An arginine juts from a helix of bacterial methylenetetrahydrofolate reductase, an enzyme of folate metabolism, and hydrogen-bonds to the tail of a 64-residue minibinder. The enzyme is our target, and the minibinder our starting design. All structures and binding outcomes here are predictions, with no measurements behind them.

Target sequence: MVSGSRLERLLREGKFVVCGEMSPPQGADKASILKKCEYFRGFVDAVNLTDNQTAIVRMSSVMSSVFALEGGVEPIMQMTCRDRNRLAQQSDILGAYAAGVRNILCLTGDYQSFGNHPDAKAVFDLDSIQLINMVSGMNAGRFLSGEEMKSPPAMFIGGAANPFGEPFEMRIIRLGKKIRAGAHFIQTQPVFDLPRFQKWMSAVRDEGYDKQVYILAGVMPVRSVKALLYMKEEVPGVRIADEYIKRMESAQDPKEEGVAMCVEIMKQLMEIPGVSGIHIMPVMWESITPRLVEEAGLLPRPEPAPLEEPAKAEVPESAS

Starting binder: MTEKEKINELLIAVGADDDITRTVLQKLAGIKVPLDGFTEEQKEIIKRAVKYLKENPKKRSLLQ

Folding the sequences together gives this model.
């Protein structure tokens, strides 16, 4: 047991987990976060707070995670390499942990040129694998400099994976490097090509990685055929099977069909060996989360066993 | 080798080395990065990868 977070405890008990995602406000509006917590409390096991997603300025993932805790949900604090150097990253991880944050997702982040401040200076002092390794070192009581710290954090460390990009071998190589760097869990890009995802999971199982790290498969509810076509043509690292486009094109109610498709994908992902959970990415549609979880048959959410005296945690430390 | 195979080998070489990956990301973001400490072969990999990924921005997610 690394962090003792609800997410970690459920995963170690062999429970199939459900994670949500919340976009922080483009403003100083704490009440927006607290209201969105209502969509997740009791319906998911943890909630991602995004870090200036698409390089658009929002309330920081650090403070949004602290407010999510106040709202009665367990946060997964996303942290990119785009906006912070290693000093700011370590400092913010310490502060977040002191405030009760227990889960972190280490990301590269989109380039600043895509956002609302295209002239901002990007940082990229570390890459996402180096960030994972830095947090792993902090858990072991060392700053990236090698100096020992007092009162170290104990974060449950996540990374991202993209099963759908080319070359295929790189998708497995990068996963292996994140595991060796210290990742405890992986969240994937949204699944709209189940055969390709199954091929990737087969290679993951062949390497034994599914026994070293918890894999949470991404899903995304879509509201329109236009949104789905945009993702197919313009969003990097997304693969969309033609059958979903045809279903949306023929739908009398695209919003209802998009929900039905997402639930069907969720149910199929639950049957794939080595998948430990689902990450729902509702992108400005957080309110649909309860319906997706209910219709996928994932309610009620399990309660983890209480934390006891220091147990011999079966912590999957990153192999090296 | 086909052009596709050459590009795949290039991207695998980048993704397999953390210092090369970070250097490529920094250069794509417009950051001045000295190449001291890289071999001539590694410098060539970096230069080719930066050129390719500038020309193919949708492929940049491969380094995440």
């Amino acid at each position: 047991m690394v962090s003792g977070s609800r997410l970690e405890r459920l995963l170690r008990e062999g429970k199939f987990v459900v994670c949500g995602e919340m976009s922080p406000p483009q403003g100083a509006d704490k009440a927006s976060i607290l209201k969105k917590c209502e969509y997740f409390r009791g319906f998911v096991d943890a909630v991602n707070l995004t870090d200036n997603q698409t390089a658009i300025v929002r309330m920081s993932s650090v403070m949004s995670s602290v407010f999510a805790l106040e709202g009665g949900v367990e946060p997964i604090m996303q942290m990119t390499c785009r906006d912070r150097n290693r000093l700011a990253q370590q400092s913010d991880i310490l502060g977040a942990y002191a405030a009760g944050v227990r889960n972190i997702l280490c990301l590269t982040g989109d380039y600043q040129s895509f956002g609302n401040h295209p002239d901002a200076k990007a940082v990229f002092d570390l890459d996402s694998i180096q960030l994972i390794n830095m947090v792993s070192g902090m858990n072991a009581g060392r700053f990236l400099s090698g100096e020992e710290m007092k009162s170290p954090p104990a974060m449950f460390i996540g990374g991202a994976a993209n099963p759908f990009g080319e070359p295929f071998e790189m998708r497995i190589i990068r996963l292996g490097k994140k595991i060796r760097a210290g990742a405890h869990f992986i969240q994937t890009q949204p699944v709209f090509d189940l055969p390709r995802f199954q091929k990737w999971m087969s290679a993951v199982r062949d390497e034994g990685y599914d026994k070293q790290v918890y894999i949470l498969a991404g899903v995304m509810p879509v509201r329109s055929v236009k949104a789905l076509l945009y993702m197919k043509e313009e969003v990097p690292g997304v693969r969309i099977a033609d059958e979903y486009i045809k279903r949306m094109e023929s739908a009398q109610d695209p919003k209802e069909e998009g929900v039905a498709m997402c639930v069907e994908i969720m149910k199929q992902l639950m049957e794939i060996p080595g998948v430990s959970g689902i990450h729902i990415m509702p992108v400005m549609w957080e309110s649909i989360t309860p319906r997706l979880v209910e219709e996928a048959g994932l309610l009620p959410r399990p309660e983890p066993a209480p934390l006891e005296e220091p147990a011999k945690a079966e912590v999957p430390e990153s192999a090296s | 080798m086909t052009e596709k195979e050459k590009i795949n080998e290039l991207l695998i070489a980048v993704g397999a080395d953390d210092d090369i990956t970070r250097t490529v990301l920094q250069k794509l973001a417009g950051i001045k990065v000295p190449l001291d400490g890289f071999t001539e072969e590694q410098k060539e990999i970096i230069k080719r990868a930066v050129k390719y990924l500038k020309e193919n921005p949708k492929k940049r997610s491969l380094l995440q």

Each variant is made from, and compared with, the best design so far, called the template. Mutated residues always belong to the binder, and the partners they touch belong to the target.

Leu62Ile alters a helix 4 leucine that rests against the target's Gly165, Glu166 and Arg171. Predicted binding is about the same. Isoleucine keeps the backbone hydrogen bond to Arg171 while shifting toward Pro167 and Met170, apparently an even trade. The template keeps leucine.

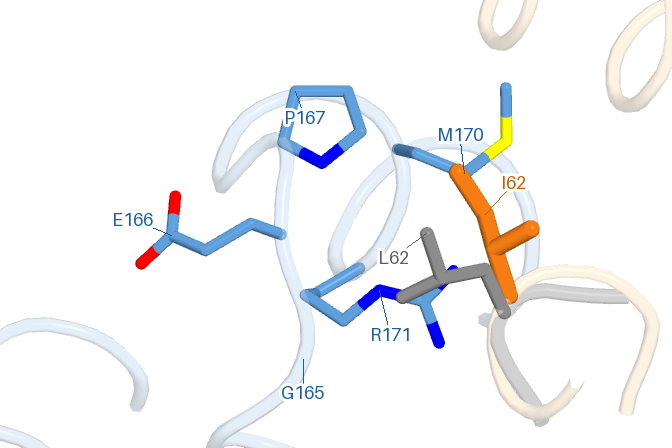
Leu62Ile near target Glu166, Pro167 and Arg171, with the old side chain gray, the new one orange and target residues blue. The close-ups each come from a single predicted structure, whose polar contacts are dashed; the text counts only contacts that most of the models share.

Ala29Arg comes paired with Lys58Glu. Ala29, in helix 2, touches Tyr111 and Phe124; Lys58, in helix 4, hydrogen-bonds to the Glu233 backbone and lies along Glu234 and Pro236. Predicted affinity decreases sharply, and no reliable binding pose emerges. Arginine may crowd the aromatic rings, or glutamate may repel the target's acids, but the pair cannot separate these explanations.

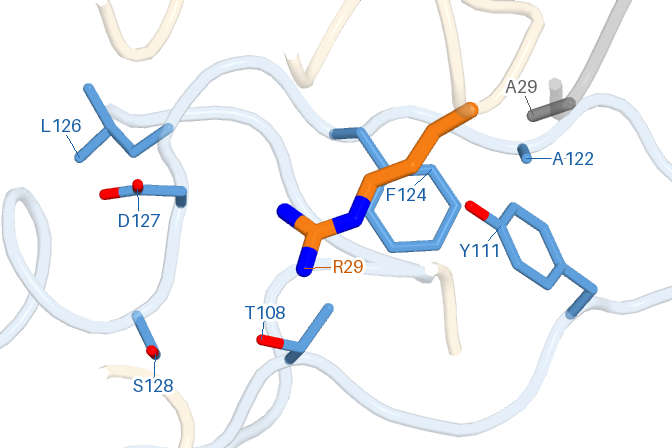
Ala29Arg overlaid on the template's pose, near target Tyr111, Phe124 and Asp127.

Ala29Ser adds just a hydroxyl to that alanine beside Tyr111 and Phe124. The modelled interaction hardly changes, and alanine stays. Serine still touches Phe124, and its backbone hydrogen-bonds to Gln112, suggesting that a small polar group fits here without adding much.

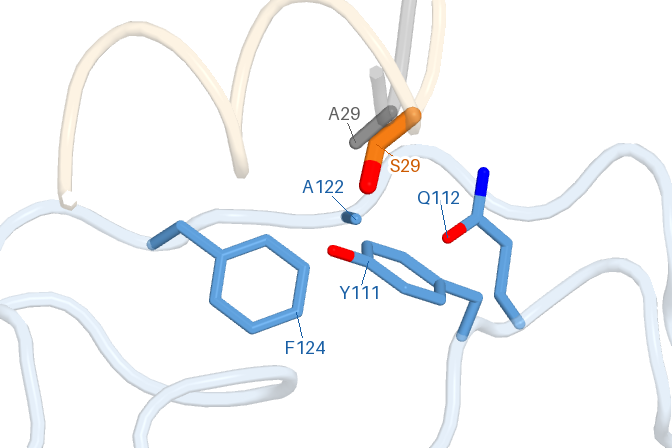
Ala29Ser beside target Tyr111, Gln112 and Phe124.

Ser61Tyr enlarges a helix 4 residue that only grazes Asn162, Pro236 and Gly237. Predicted binding is stronger, and this variant becomes the template. The ring settles against those residues and Gly165, while binder Lys58 gains a salt bridge to Glu234. Tyrosine probably fills a space between target loops that serine is too short to span.

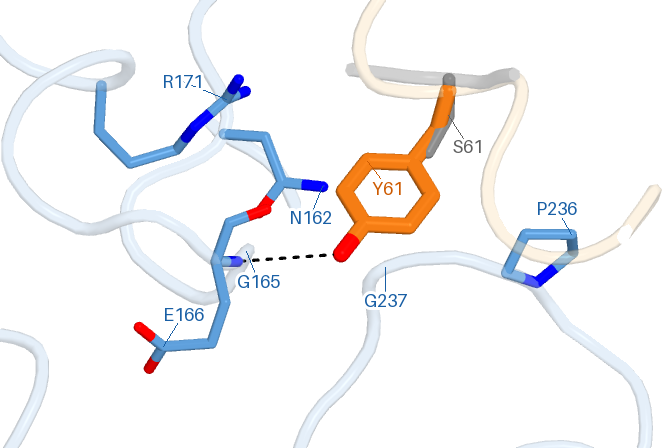
Ser61Tyr among target Asn162, Gly165, Pro236 and Gly237.

Leu25Phe and Leu62Phe replace a helix 2 leucine touching Thr108 and Phe124 and the helix 4 leucine now against Glu166. Together they are predicted to destabilize the complex, so neither is kept. Phe25 exchanges Phe124 for Tyr111, and Phe62 makes a backbone hydrogen bond to Arg171 but leaves Glu166. Binder Lys58 also loses its salt bridge, hinting that the added bulk unsettles helix 4.

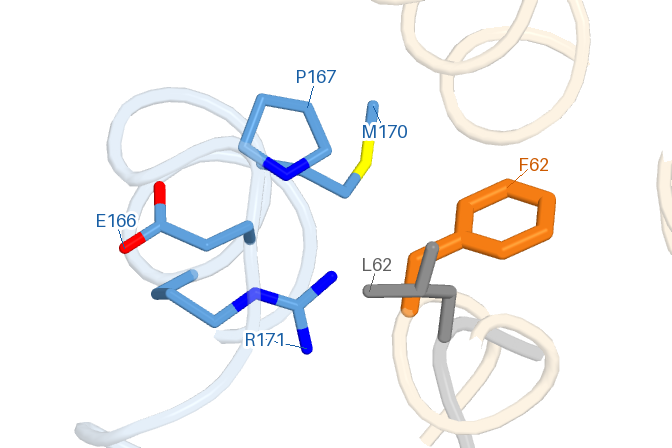
Leu62Phe with target Glu166, Met170 and Arg171.

Lys58Ser shortens the lysine that bonds to the Glu233 backbone, pairs with Glu234 and leans on Pro236. The modelled interaction gets much weaker. The binder has no convincing placement, probably because serine lacks both the reach and the positive charge to hold this acidic patch. Lysine stays.

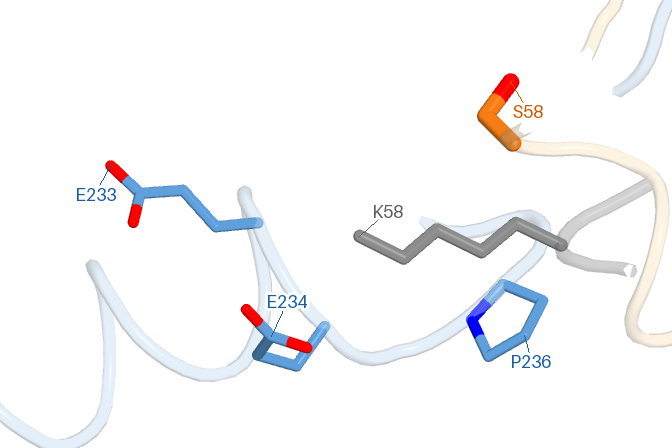
Lys58Ser superimposed on the template's pose, by target Glu233, Glu234 and Pro236.

Gln26Trp changes a helix 2 glutamine that lies against Phe124 and hydrogen-bonds to its backbone. Predicted binding is far weaker, with no dependable pose, and the mutation is dropped. A large indole seems unable to reproduce the amide's hydrogen bond and may also crowd the loop.

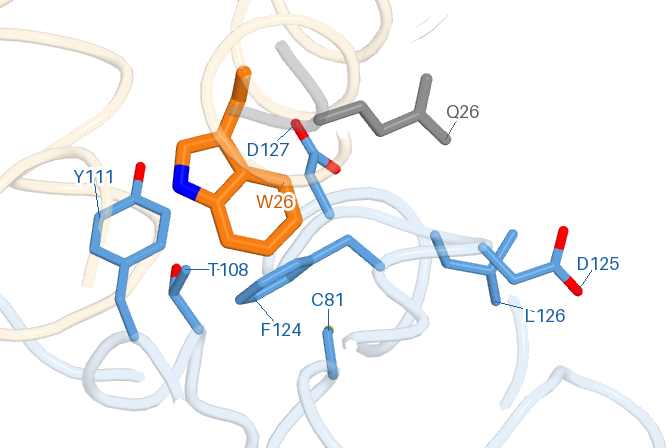
Gln26Trp laid onto the template's pose, near target Tyr111, Phe124 and Asp125.

Leu25Ile, Leu62Gln and Gln64Asp arrive together. In the template, Leu25 touches Thr108 and Phe124, Leu62 touches Glu166, and the terminal Gln64 bonds through its backbone to Arg174, the arginine we began with. Predicted affinity holds roughly steady, and the template stands. Ile25 adds Tyr111 and Gln62 hydrogen-bonds to the Glu166 backbone, but Asp64 merely brushes its neighbours, including Arg174 and Lys178. Gains and losses may cancel.

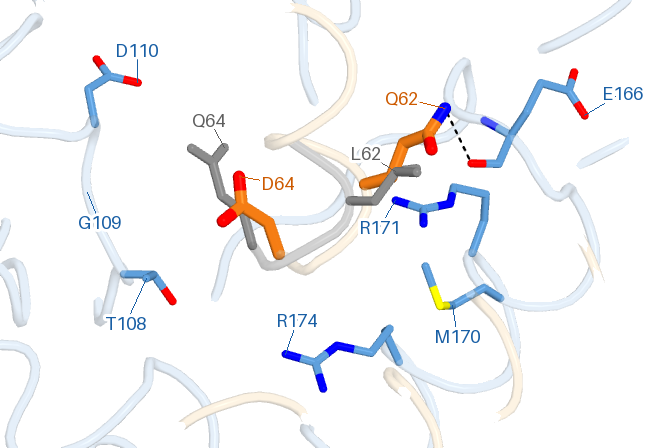
Leu62Gln and Gln64Asp with target Thr108, Glu166, Arg171 and Arg174.

Asn8Asp and Asp17Asn alter a helix 1 residue resting on Pro167 and a loop residue just within reach of Lys177. Predicted binding is essentially unchanged, and neither is adopted. Asp8 still meets Pro167, while Asn17 has no lasting partner, so charge at these positions appears to matter little.

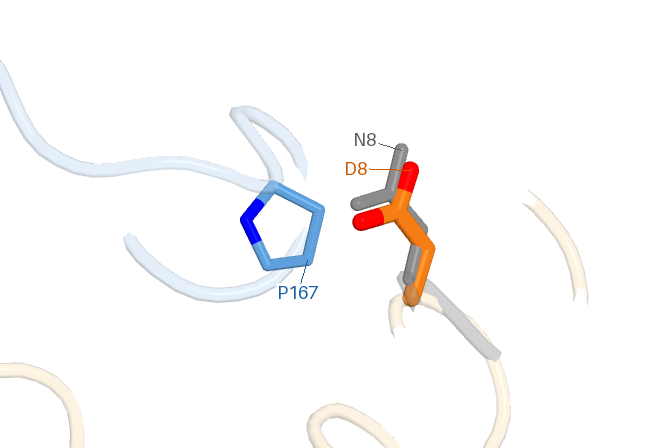
Asn8Asp next to target Pro167.

Leu28Trp replaces a helix 2 leucine that sits against Tyr111. The change is predicted to destabilize the complex severely and is set aside. No trustworthy pose is available to inspect, but tryptophan may simply be too large for the space beside the tyrosine.

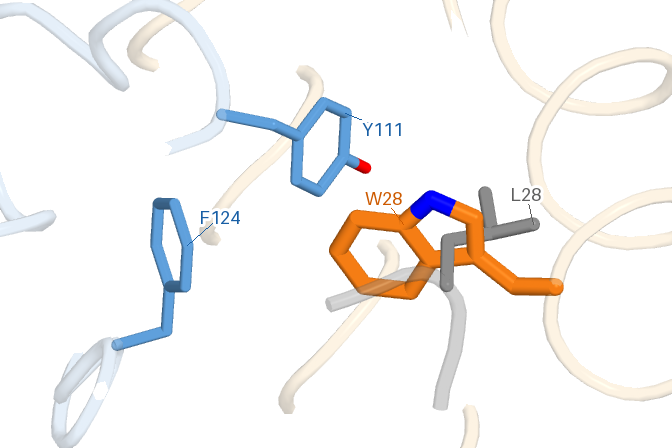
Leu28Trp overlaid on the template's pose, beside target Tyr111 and Phe124.

Leu11Lys puts a charge where helix 1 covers Pro167. Predicted affinity decreases steeply, so leucine remains. Lysine still reaches the proline, but binder Asn8 and Ile12 lose it, and binder Lys58 loses its salt bridge. A charged group on this nonpolar patch plausibly displaces the helix.

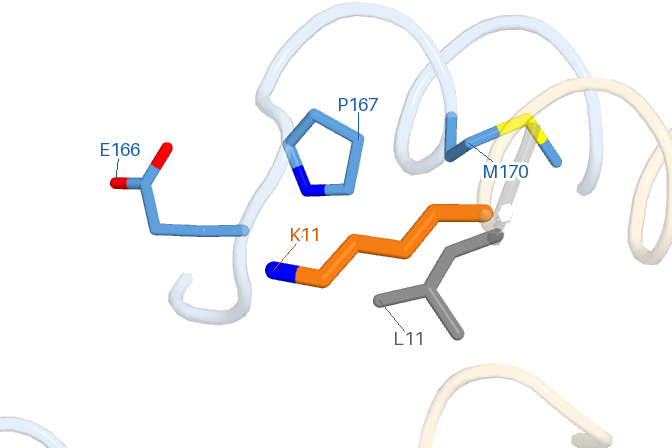
Leu11Lys near target Glu166, Pro167 and Met170.

Thr21Val swaps a hydroxyl for a methyl on a helix 2 residue in faint contact with Asp127 and Arg174. The modelled interaction gets stronger, and Val21 joins the template. Valine sits more firmly against Asp127, although binder Ala29 loses its bond to Gln112 and Tyr61 slips off Asn162. These contacts do not readily explain the gain.

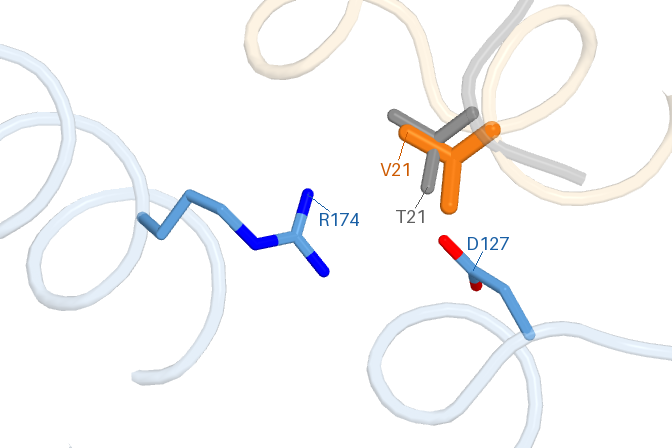
Thr21Val with target Asp127 and Arg174.

Gly15Ala, in helix 1, and Gln64Glu both change residues whose backbones hydrogen-bond to Arg174; Gln64 also touches Thr108. Predicted affinity increases, and both are carried forward. Ala15 nestles against Met170 and Arg174. Glu64 keeps its backbone bond, hydrogen-bonds to Thr108 and Ser128, touches Ala160 and forms a salt bridge with Lys178. Glutamate seems to reach partners that the shorter aspartate could not, although the alanine's methyl may account for some or all of the gain.

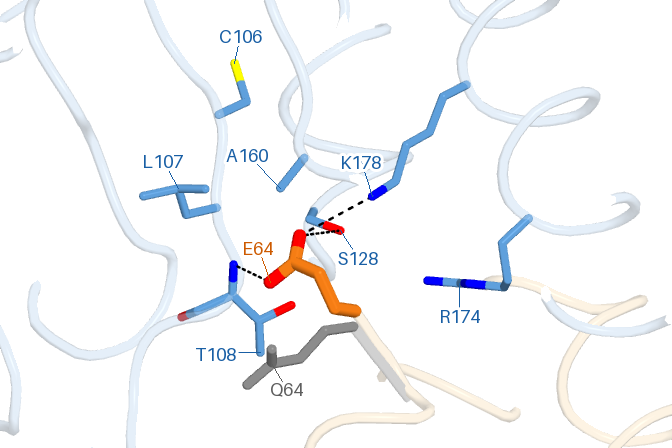
Gln64Glu among target Thr108, Ser128, Arg174 and Lys178.

Gln26Leu puts a similarly sized nonpolar residue in place of the glutamine bonded to the Phe124 backbone. Predicted binding is much weaker, and glutamine stays. Leucine touches Phe124 but cannot make the hydrogen bond, and binder Arg22 and Ile31 lose Leu126 and Val123, respectively. Taken with the tryptophan result, this points to a need for the amide itself.

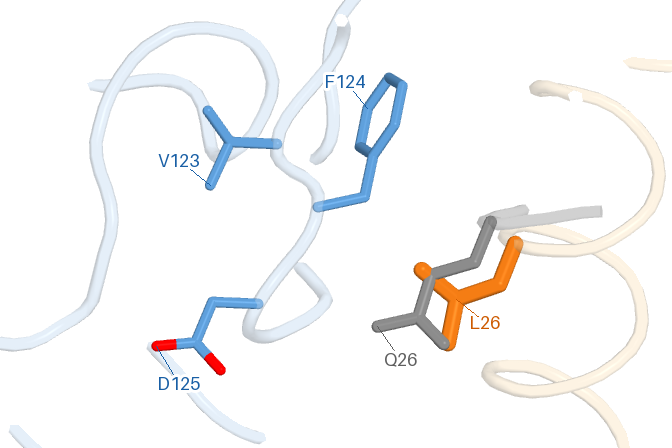
Gln26Leu alongside target Val123, Phe124 and Asp125.

Ala16Glu, Asp18Thr and Leu25Lys span helices 1 and 2. Ala16 bonds through its backbone to Lys177; Asp18 pairs with Lys177 but sits near the like-charged Asp127; Leu25 contacts Thr108, Tyr111, Phe124 and Asp127. The trio is predicted to stabilize the complex and enters the template. Glu16 adds contact with Ile173, and Thr18 lies against Asp127, Ile129 and Gln130. Lys25 gives up the aromatic contacts, hydrogen-bonds to Thr108 and forms a salt bridge with Asp127. Better charge matching around Asp127 may outweigh placing Glu16 near Glu169 and Lys25 near Arg174, but no single mutation can be credited.

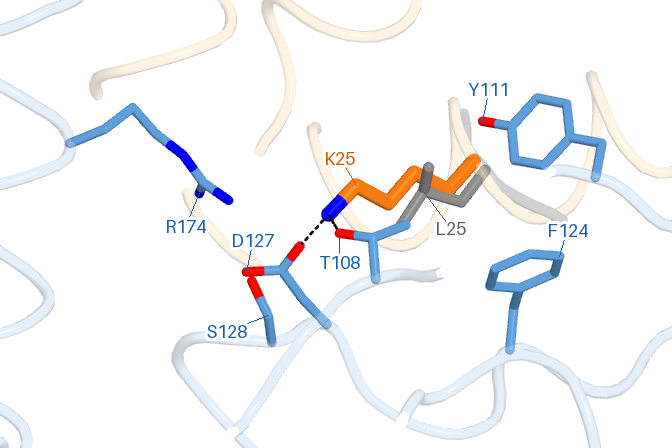
Leu25Lys with target Thr108, Tyr111, Asp127 and Arg174.

Arg60Tyr and Tyr61Phe change neighbours in helix 4, where Arg60 leans on Tyr111 and Tyr61 meets Asn162, Gly165, Pro236 and Gly237. The modelled interaction gets weaker, and neither is retained. Tyr60 leaves Tyr111 and only skims Glu166, while Phe61 loses Gly165 but gains a backbone bond to Arg171. Either lost contact could be responsible.

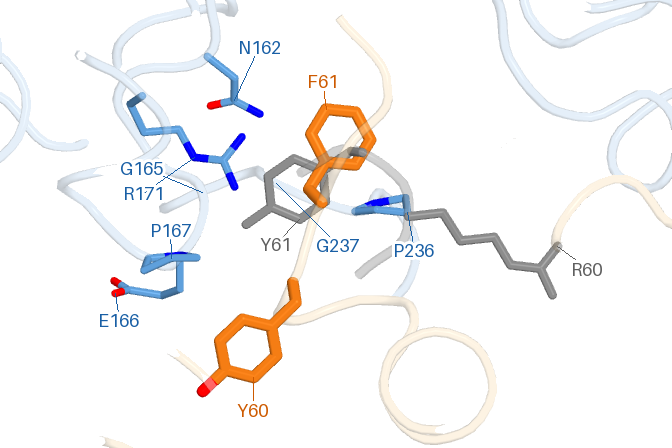
Arg60Tyr and Tyr61Phe near target Asn162, Glu166, Arg171 and Pro236.

The best design overall carries Gly15Ala, Ala16Glu, Asp18Thr, Thr21Val, Leu25Lys, Ser61Tyr and Gln64Glu. Its predicted binding is far stronger than the starting design's, and its interface is modelled with confidence.

Final binder: MTEKEKINELLIAVAEDTDIVRTVKQKLAGIKVPLDGFTEEQKEIIKRAVKYLKENPKKRYLLE

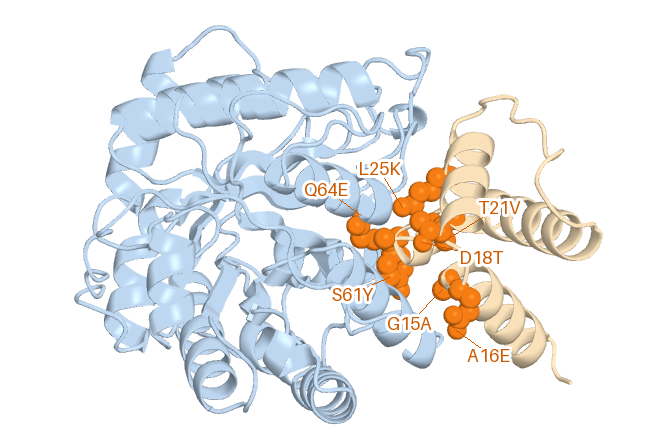
The whole final complex, with the target pale blue, the binder pale orange and side chains that differ from the start as orange spheres.

Against this target, the predictions favor a binder anchored by a nonpolar Leu11 on target Pro167, a Gln26 amide bonded to the Phe124 backbone, and a long, positive Lys58 beside Glu233 and Glu234. They reward tyrosine at binder position 61, between the target's loops, and valine at 21. As groups, they also favor alanine at 15 with a glutamate at 64 that reaches Lys178, and glutamate at 16 with a neutral residue at 18 and lysine at 25, the latter two flanking Asp127.

Near target Tyr111 and Phe124, the predictions favor modest size: leucine at binder position 28, and alanine or serine at 29. They argue against tryptophan at 28, lysine at 11, and giving up the polar anchors at 26 and 58. With less certainty, because these mutations came in pairs, they also discourage arginine at 29, phenylalanine at 25 and 62, and replacing Arg60 and Tyr61 together.